The target is a (2Fe-2S) ferredoxin domain-containing protein from Planctomycetota.

Target sequence: MTSDQDSAAPAAPLTTKVKPPAQILFCKGCCCGKTERGLPEVPVDRLKAIWKSEKLNKGVQLTISGCLGPCDLPNVAVVVTPQGTEWYGRLDGDAHYDAIIDWARACLAEGSALPMPKSLEPNRFERF

Starting minibinder sequence: HMSPAEKNEALDRALRAQLPEVYAENDRIVAASGGRMSEDEQMDLADRLHAESVQRIIRRFDQ

A model of the two together, with the target as the first chain:
Amino acid sequence: MTSDQDSAAPAAPLTTKVKPPAQILFCKGCCCGKTERGLPEVPVDRLKAIWKSEKLNKGVQLTISGCLGPCDLPNVAVVVTPQGTEWYGRLDGDAHYDAIIDWARACLAEGSALPMPKSLEPNRFERF
Amino acid sequence: HMSPAEKNEALDRALRAQLPEVYAENDRIVAASGGRMSEDEQMDLADRLHAESVQRIIRRFDQ
């Protein structure tokens, strides 16, 4: 058993970041998050707080990007993994964002890029 | 004269390829700090680098 190094030995290489197997992009800008236009909120502060408090960037890289292009399907998120990308639109309300957060938690626990929950399948679309 | 499927495939390739490139750039910047970046500063750096990378790619497909 070679676990002697796991006693929190900080002598690991000076690389400072676990490279998560997946990235989640949330569109913010153009139409996404424009509540003044009657469109759904993108809960950026909540997402960042959860990612920070639970260290979710070790499993999924959170990225709040500007406009991702599809302005007719707010709000948009994109999953990026080595296996491909998946585009999700019409995200609205806590249930959709909670499903994505739970997905990120599962990816962290597994150390791999798991499939998105089936509850989000109706929100999938092709970018072009 | 790319088809929608070809555009989707090209965008997919670009987004997948940028991820490890941004991780490597992030690592270089953090290493150059000599361990002086706080966890919050590293998170802010990652947020900025990844958002900028994605935006560069999206703009190529919106031209």
């Amino acid at each position: 058993m070679t676990s002697d190094q796991d006693s929190a030995a900080p002598a690991a290489p000076l690389t400072t970041k676990v490279k998560p197997p997946a990235q989640i992009l949330f569109c913010k800008g153009c139409c996404c998050g424009k509540t003044e236009r009657g469109l759904p909120e993108v809960p950026v502060d909540r997402l960042k707080a959860i990612w920070k408090s639970e260290k979710l960037n070790k499993g999924v890289q959170l990225t709040i990007s500007g406009c991702l292009g599809p302005c007719d399907l707010p709000n948009v998120a994109v999953v990026v993994t080595p296996q491909g990308t998946e585009w999700y639109g019409r995200l609205d309300g806590d249930a959709h964002y909670d499903a994505i957060i739970d997905w990120a938690r599962a990816c962290l626990a597994e150390g791999s890029a798991l499939p998105m929950p089936k509850s989000l399948e109706p929100n999938r679309f092709e970018r072009f | 004269h790319m088809s929608p499927a070809e555009k989707n495939e090209a965008l997919d390739r670009a987004l997948r390829a940028q991820l490890p490139e941004v991780y490597a750039e992030n690592d270089r910047i953090v290493a150059a700090s000599g361990g002086r970046m706080s966890e919050d500063e590293q998170m802010d750096l990652a947020d900025r680098l990844h958002a900028e990378s994605v935006q560069r790619i999206i703009r190529r497909f919106d031209q």

All structures and effects described here come from computation, not from experiment.

The first variant carries H50->F in the binder's second helix, where histidine hydrogen-bonds to target Q23 and rests against target Q61 and T63. Predicted affinity is about the same, and the starting design remains the parent sequence. Phenylalanine touches all three residues without the hydrogen bond, while binder Y23 moves its own bond from the backbone of target P20 to target Q61. A ring covering this patch may matter more than the ring's polarity.

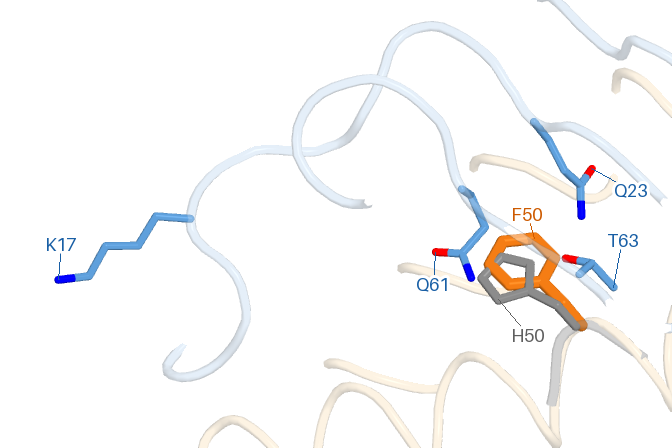
H50->F beside target Q23, Q61 and T63, with the old side chain in gray, the new one in orange and target residues in blue. In every panel, a dashed line is a polar contact in that particular model; the text counts only contacts that most of the models share.

The next variant combines K7->N, N8->Q and R16->Q in the first helix. Binder K7 and N8 touch target F128, and N8 hydrogen-bonds to its backbone and to target E126. Binder R16 lies along target T81 to G84, bonding to the P82 backbone. The variant ranks worse and is dropped. Q8 bonds to the target backbone but misses E126, Q16 reaches only target G84, and binder D12 loses its bond to the backbone of target T85. These losses plausibly explain the decline, though no single substitution can be blamed.

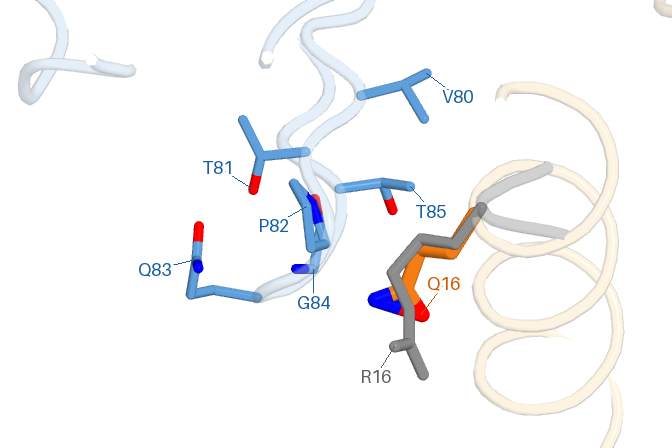
R16->Q beside the target segment from V80 to T85.

D40->M replaces a second-helix aspartate that forms a salt bridge with target K52. The substitution is expected neither to help nor to hurt, so D40 stays. Methionine lies against the same lysine, and nonpolar contact may make up for the lost charge pair.

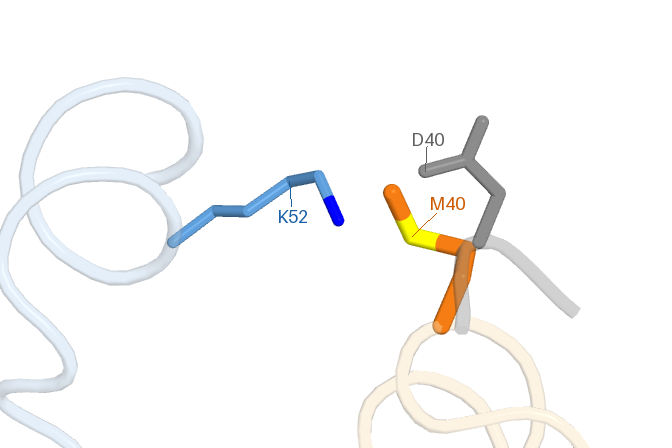
D40->M next to target K52.

Farther along that helix, I58->L alters a side chain that touches target L68. The ranking hardly moves, and the parent sequence is retained. Leucine keeps the contact, suggesting that either branched hydrophobic shape fits here.

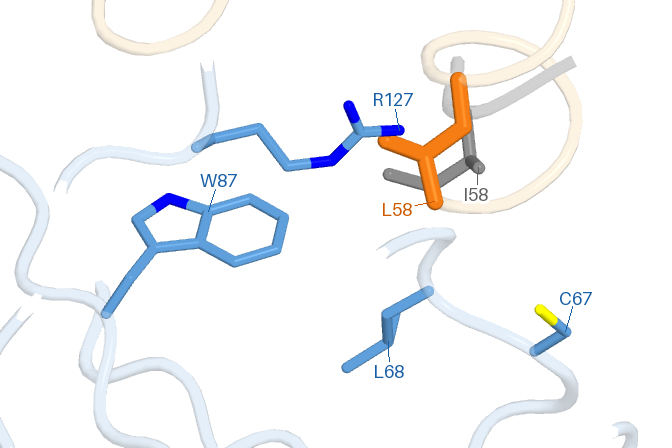
I58->L with target C67, L68, W87 and R127.

M43->Y puts an aromatic ring where a second-helix methionine meets target W51 and K52. This variant is predicted to bind about as tightly as the parent sequence and is not kept. Tyrosine stays against target K52 and exchanges W51 for N57, apparently an even trade.

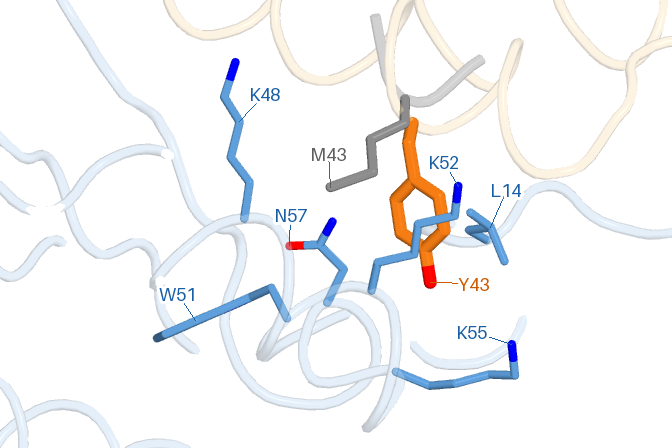
M43->Y near target W51, K52 and N57.

L11->I, L15->A and A46->S are tested together. In the first helix, L11 nestles against target W87, R127 and F128, and L15 against target V80 and T85. In the second, A46 only grazes target K17 and Q61. The combination is expected to reduce affinity and is discarded. I11 retains only target F128, A15 only target V80, and nearby binder D12 and R16 also lose contacts. S46 gains a hydrogen bond to target Q61 and binder D47 a salt bridge to target K48, but these gains seem unable to offset the thinner hydrophobic packing.

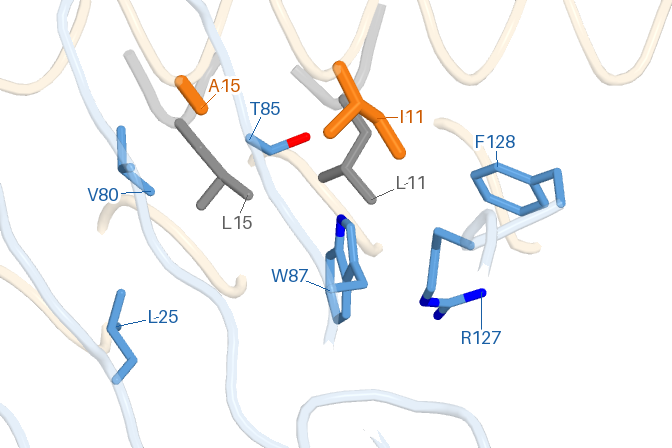
L11->I and L15->A among target V80, T85, W87, R127 and F128.

M43->D returns to the methionine beside target W51 and K52, this time with a short acidic side chain. The variant is predicted to bind more tightly and becomes the parent sequence. Aspartate gives up the tryptophan contact and forms a salt bridge with target K52. Since tyrosine makes no difference here, the likely lesson is that this lysine-rich surface rewards complementary charge more than bulk.

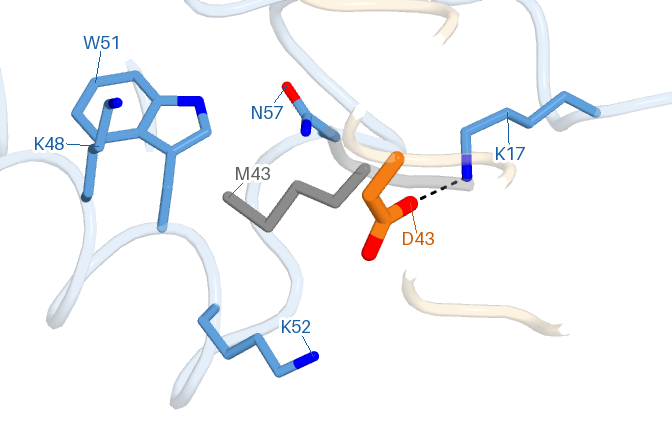
M43->D with target K17, K48, W51, K52 and N57.

On this background come L19->R, A31->R and H50->F. In the first helix, L19 touches target Q23 and A31 touches target T15, while binder H50 still bonds to target Q23 and rests on Q61 and T63. Together the substitutions are expected to enhance affinity, and all three join D43 in the parent sequence. R19 hydrogen-bonds to target Q23 and the backbone of P20 and P21, and also contacts V80. R31 lies against target L14 and T16, F50 covers the same patch as histidine, and binder Y23 again shifts its bond to target Q61. Arginine's ability to reach backbone carbonyls makes R19 a plausible contributor, especially as H50->F alone is neutral in the starting design, but this variant cannot apportion the credit.

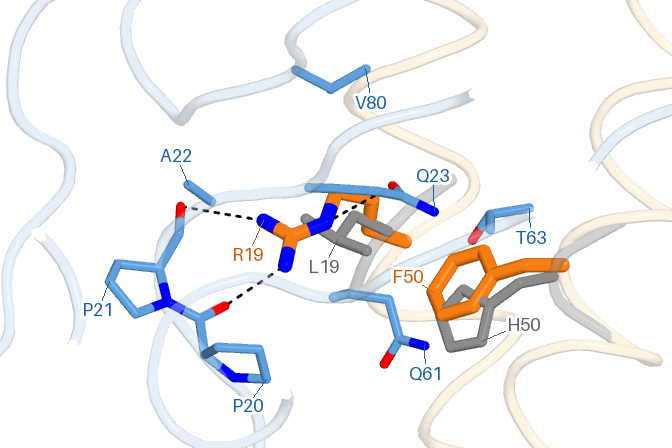
L19->R and H50->F with target P20, P21, Q23, Q61, T63 and V80.

K7->R exchanges one basic residue for another where the first helix leans on target F128. No appreciable change in affinity is predicted, and lysine is retained. Arginine makes the same contact, and its guanidinium group finds no new partner.

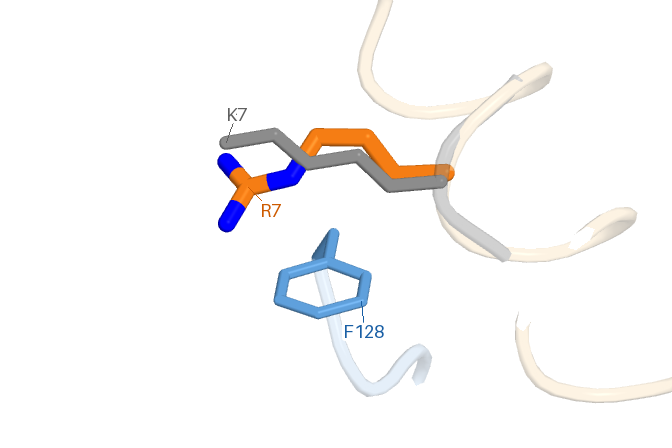
K7->R beside target F128.

In the second helix, D47->E lengthens a side chain that hydrogen-bonds to the backbone of target I64. The variant ranks level with the parent sequence and is set aside. Glutamate preserves the bond and adds packing against target T63 and I64, while binder V30 loses touch with target T16. The shorter acid appears to reach well enough.

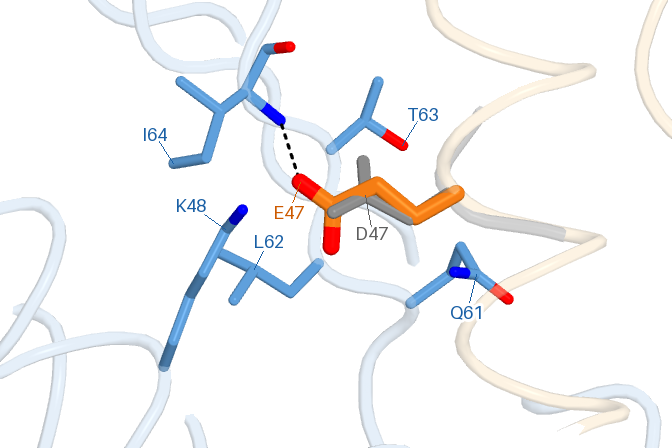
D47->E near target K48 and the strand from Q61 to I64.

Another variant joins Y23->E, A46->L and F50->Y. Binder Y23, in the first helix, lies against target K17 and K19 and bonds to Q61. Binder A46 touches target K17, and binder F50 covers target Q23, Q61 and T63. This variant ranks far worse and is rejected. E23 keeps only target K19, L46 shifts to target Q61, and Y50 retains the contacts of phenylalanine. Elsewhere, binder R19 loses its bond to target Q23, and binder D27 and V30 part from target T16. Removing the ring at 23 may be costly, or the larger residues at 46 and 50 may crowd their neighbors; the effects cannot be separated.

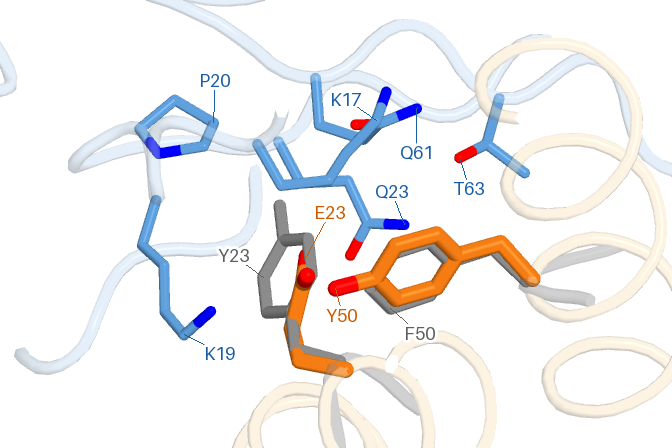
F50->Y and Y23->E among target K17, K19, Q23, Q61 and T63.

K7->L removes the charge from the binder lysine that rests on target F128. Expected affinity is essentially unchanged, and the parent sequence stands. Leucine touches the ring as lysine and arginine do, so the contact probably depends on the hydrocarbon portion that all three share.

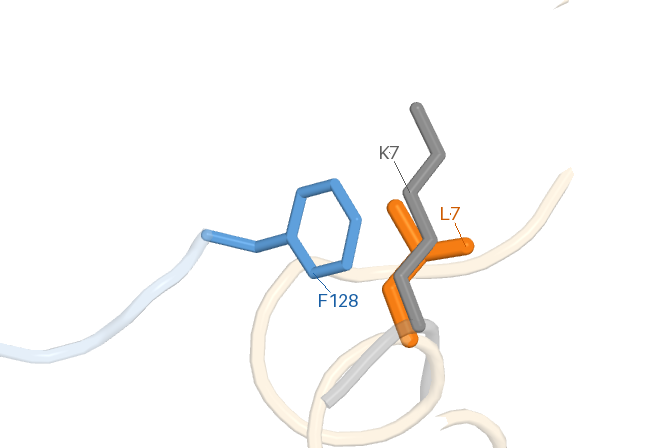
K7->L next to target F128.

G35->W, D40->E and F61->I span the binder's connecting loop and second helix. G35 is only in glancing contact with target L14, D40 now rests against target K52, and F61 meets target F128. The set ranks about the same and is not carried forward. W35 spreads over target L14, T15 and T16, and E40 and I61 keep their predecessors' partners. However, binder V30 and R31 lose target T16, and binder L11 loses target F128, so the new packing may merely replace old packing.

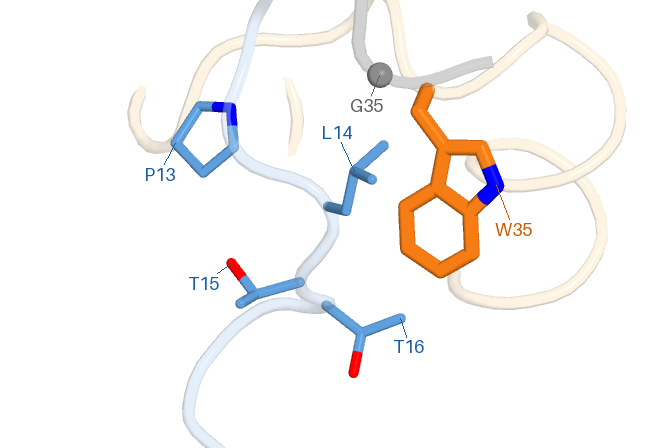
G35->W beside target P13, L14, T15 and T16.

K7->R and D47->E are next combined with A32->E. Binder K7 touches target F128, binder D47 bonds to the backbone of target I64, and A32, in the first helix, has no lasting partner on the target. Predicted binding is little altered, leaving the parent sequence in place. R7 keeps its contact and E32 makes no stable one. E47 now only brushes the target, while binder Q18 gains a bond to target Q23. The bond from position 47 thus seems dispensable, at least in this combination.

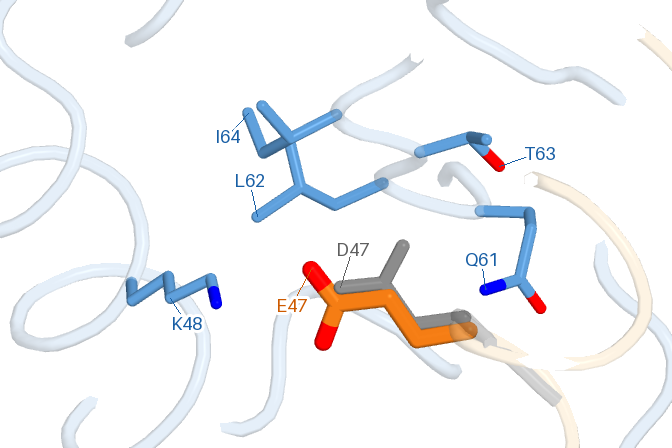
D47->E with target K48, Q61, L62, T63 and I64.

Y23->F removes the hydroxyl from the tyrosine that contacts target K17 and K19 and bonds to Q61. The substitution is expected to be neutral and is not adopted. Phenylalanine loses the bond, keeps both lysine contacts and adds target P20, while binder D44 gains a salt bridge to target K52. This suggests that the hydroxyl is optional, and it fits the idea that losing the ring harms the variant containing Y23->E.

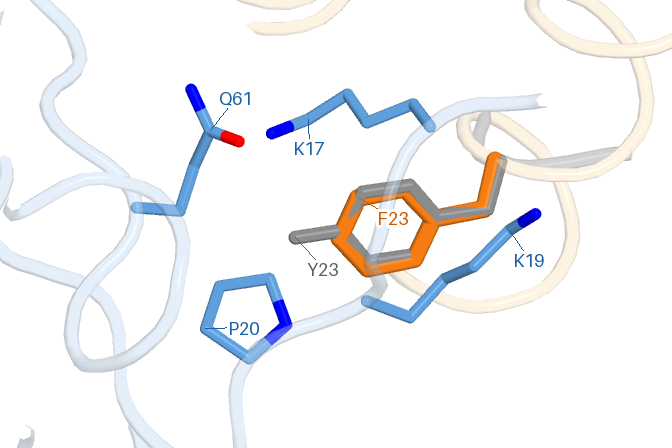
Y23->F with target K17, K19, P20 and Q61.

E21->R reverses the charge of a first-helix residue that makes no persistent contact with the target. The variant ranks alongside the parent sequence, and E21 stays. Arginine finds no stable partner either, as would be expected outside the interface.

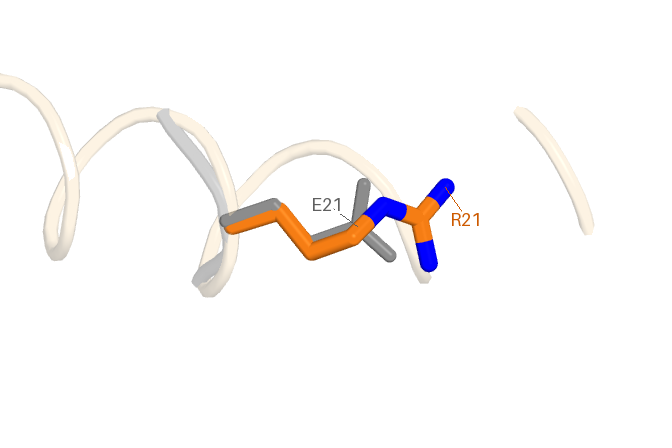
E21->R, with no target residue near enough to be drawn.

Nearby, Q18->H changes a binder residue that only skims target Q23. Affinity is predicted to stay about level, so glutamine is kept. Histidine makes no lasting contact, and the surrounding packing shifts a little. Position 18 appears to be peripheral.

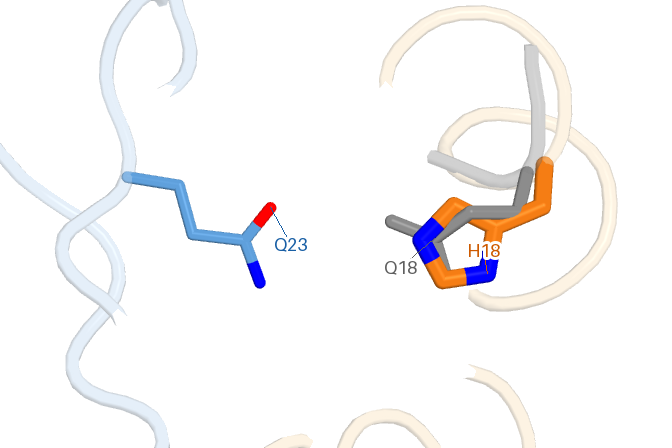
Q18->H near target Q23.

R19->M replaces the arginine that bonds to target Q23 and the backbone of P20 and P21 while lying against Q23 and V80. The variant is predicted to bind more weakly, and R19 is retained. Methionine preserves the packing but makes none of those hydrogen bonds. Binder Y23 also loses its bond to target Q61, although binder Q18 gains one to target Q23. Because the substitution is made alone, it supports the inference that arginine's polar tip supplies something a long nonpolar chain cannot.

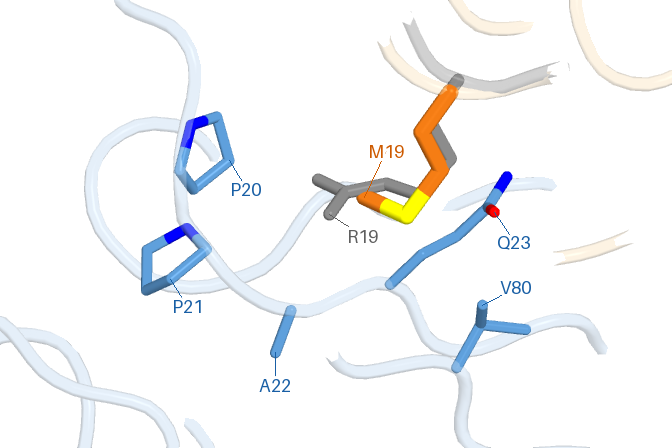
R19->M among target P20, P21, A22, Q23 and V80.

The best design overall carries L19->R, A31->R, M43->D and H50->F. It ranks far better than the starting design, and its interface is predicted with confidence.

Final sequence: HMSPAEKNEALDRALRAQRPEVYAENDRIVRASGGRMSEDEQDDLADRLFAESVQRIIRRFDQ

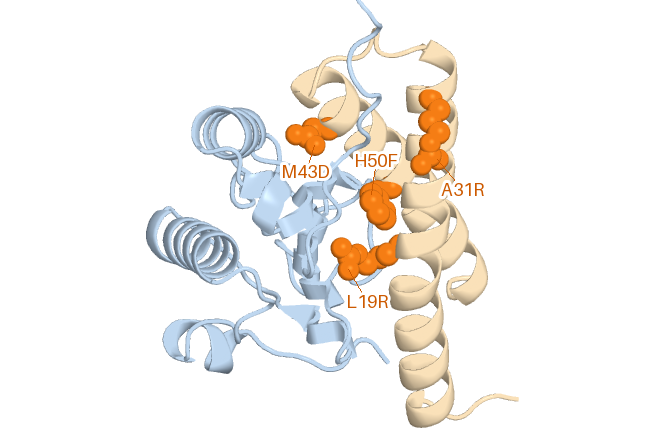
The final complex, with the target in pale blue, the binder in pale orange and the side chains that differ from the start as orange spheres.

The predictions favor a binder that combines hydrophobic packing with well-placed polar groups. The clearest preferences are for arginine at binder position 19, donating hydrogen bonds to target P20, P21 and Q23, and for aspartate at 43. In the final model D43 pairs with target K17 instead of K52, so its value probably lies in facing a generally basic region. An aromatic ring suits binder position 23, against target K17 and K19, and either phenylalanine or histidine serves at 50. Binder R31 contacts target L14 and T16, though its own contribution is untested.

Evidence from combined substitutions also favors keeping the binder leucines at 11 and 15, near target W87, F128 and T85, along with binder N8 for hydrogen bonding and R16 for reach. Binder positions 7, 18, 21, 40, 47 and 58 tolerate the single substitutions tried but gain nothing from them. The predictions argue against a nonpolar residue at 19, against combinations that thin the first helix's contacts, and most strongly against replacing the ring at 23 with an acid while enlarging residues 46 and 50.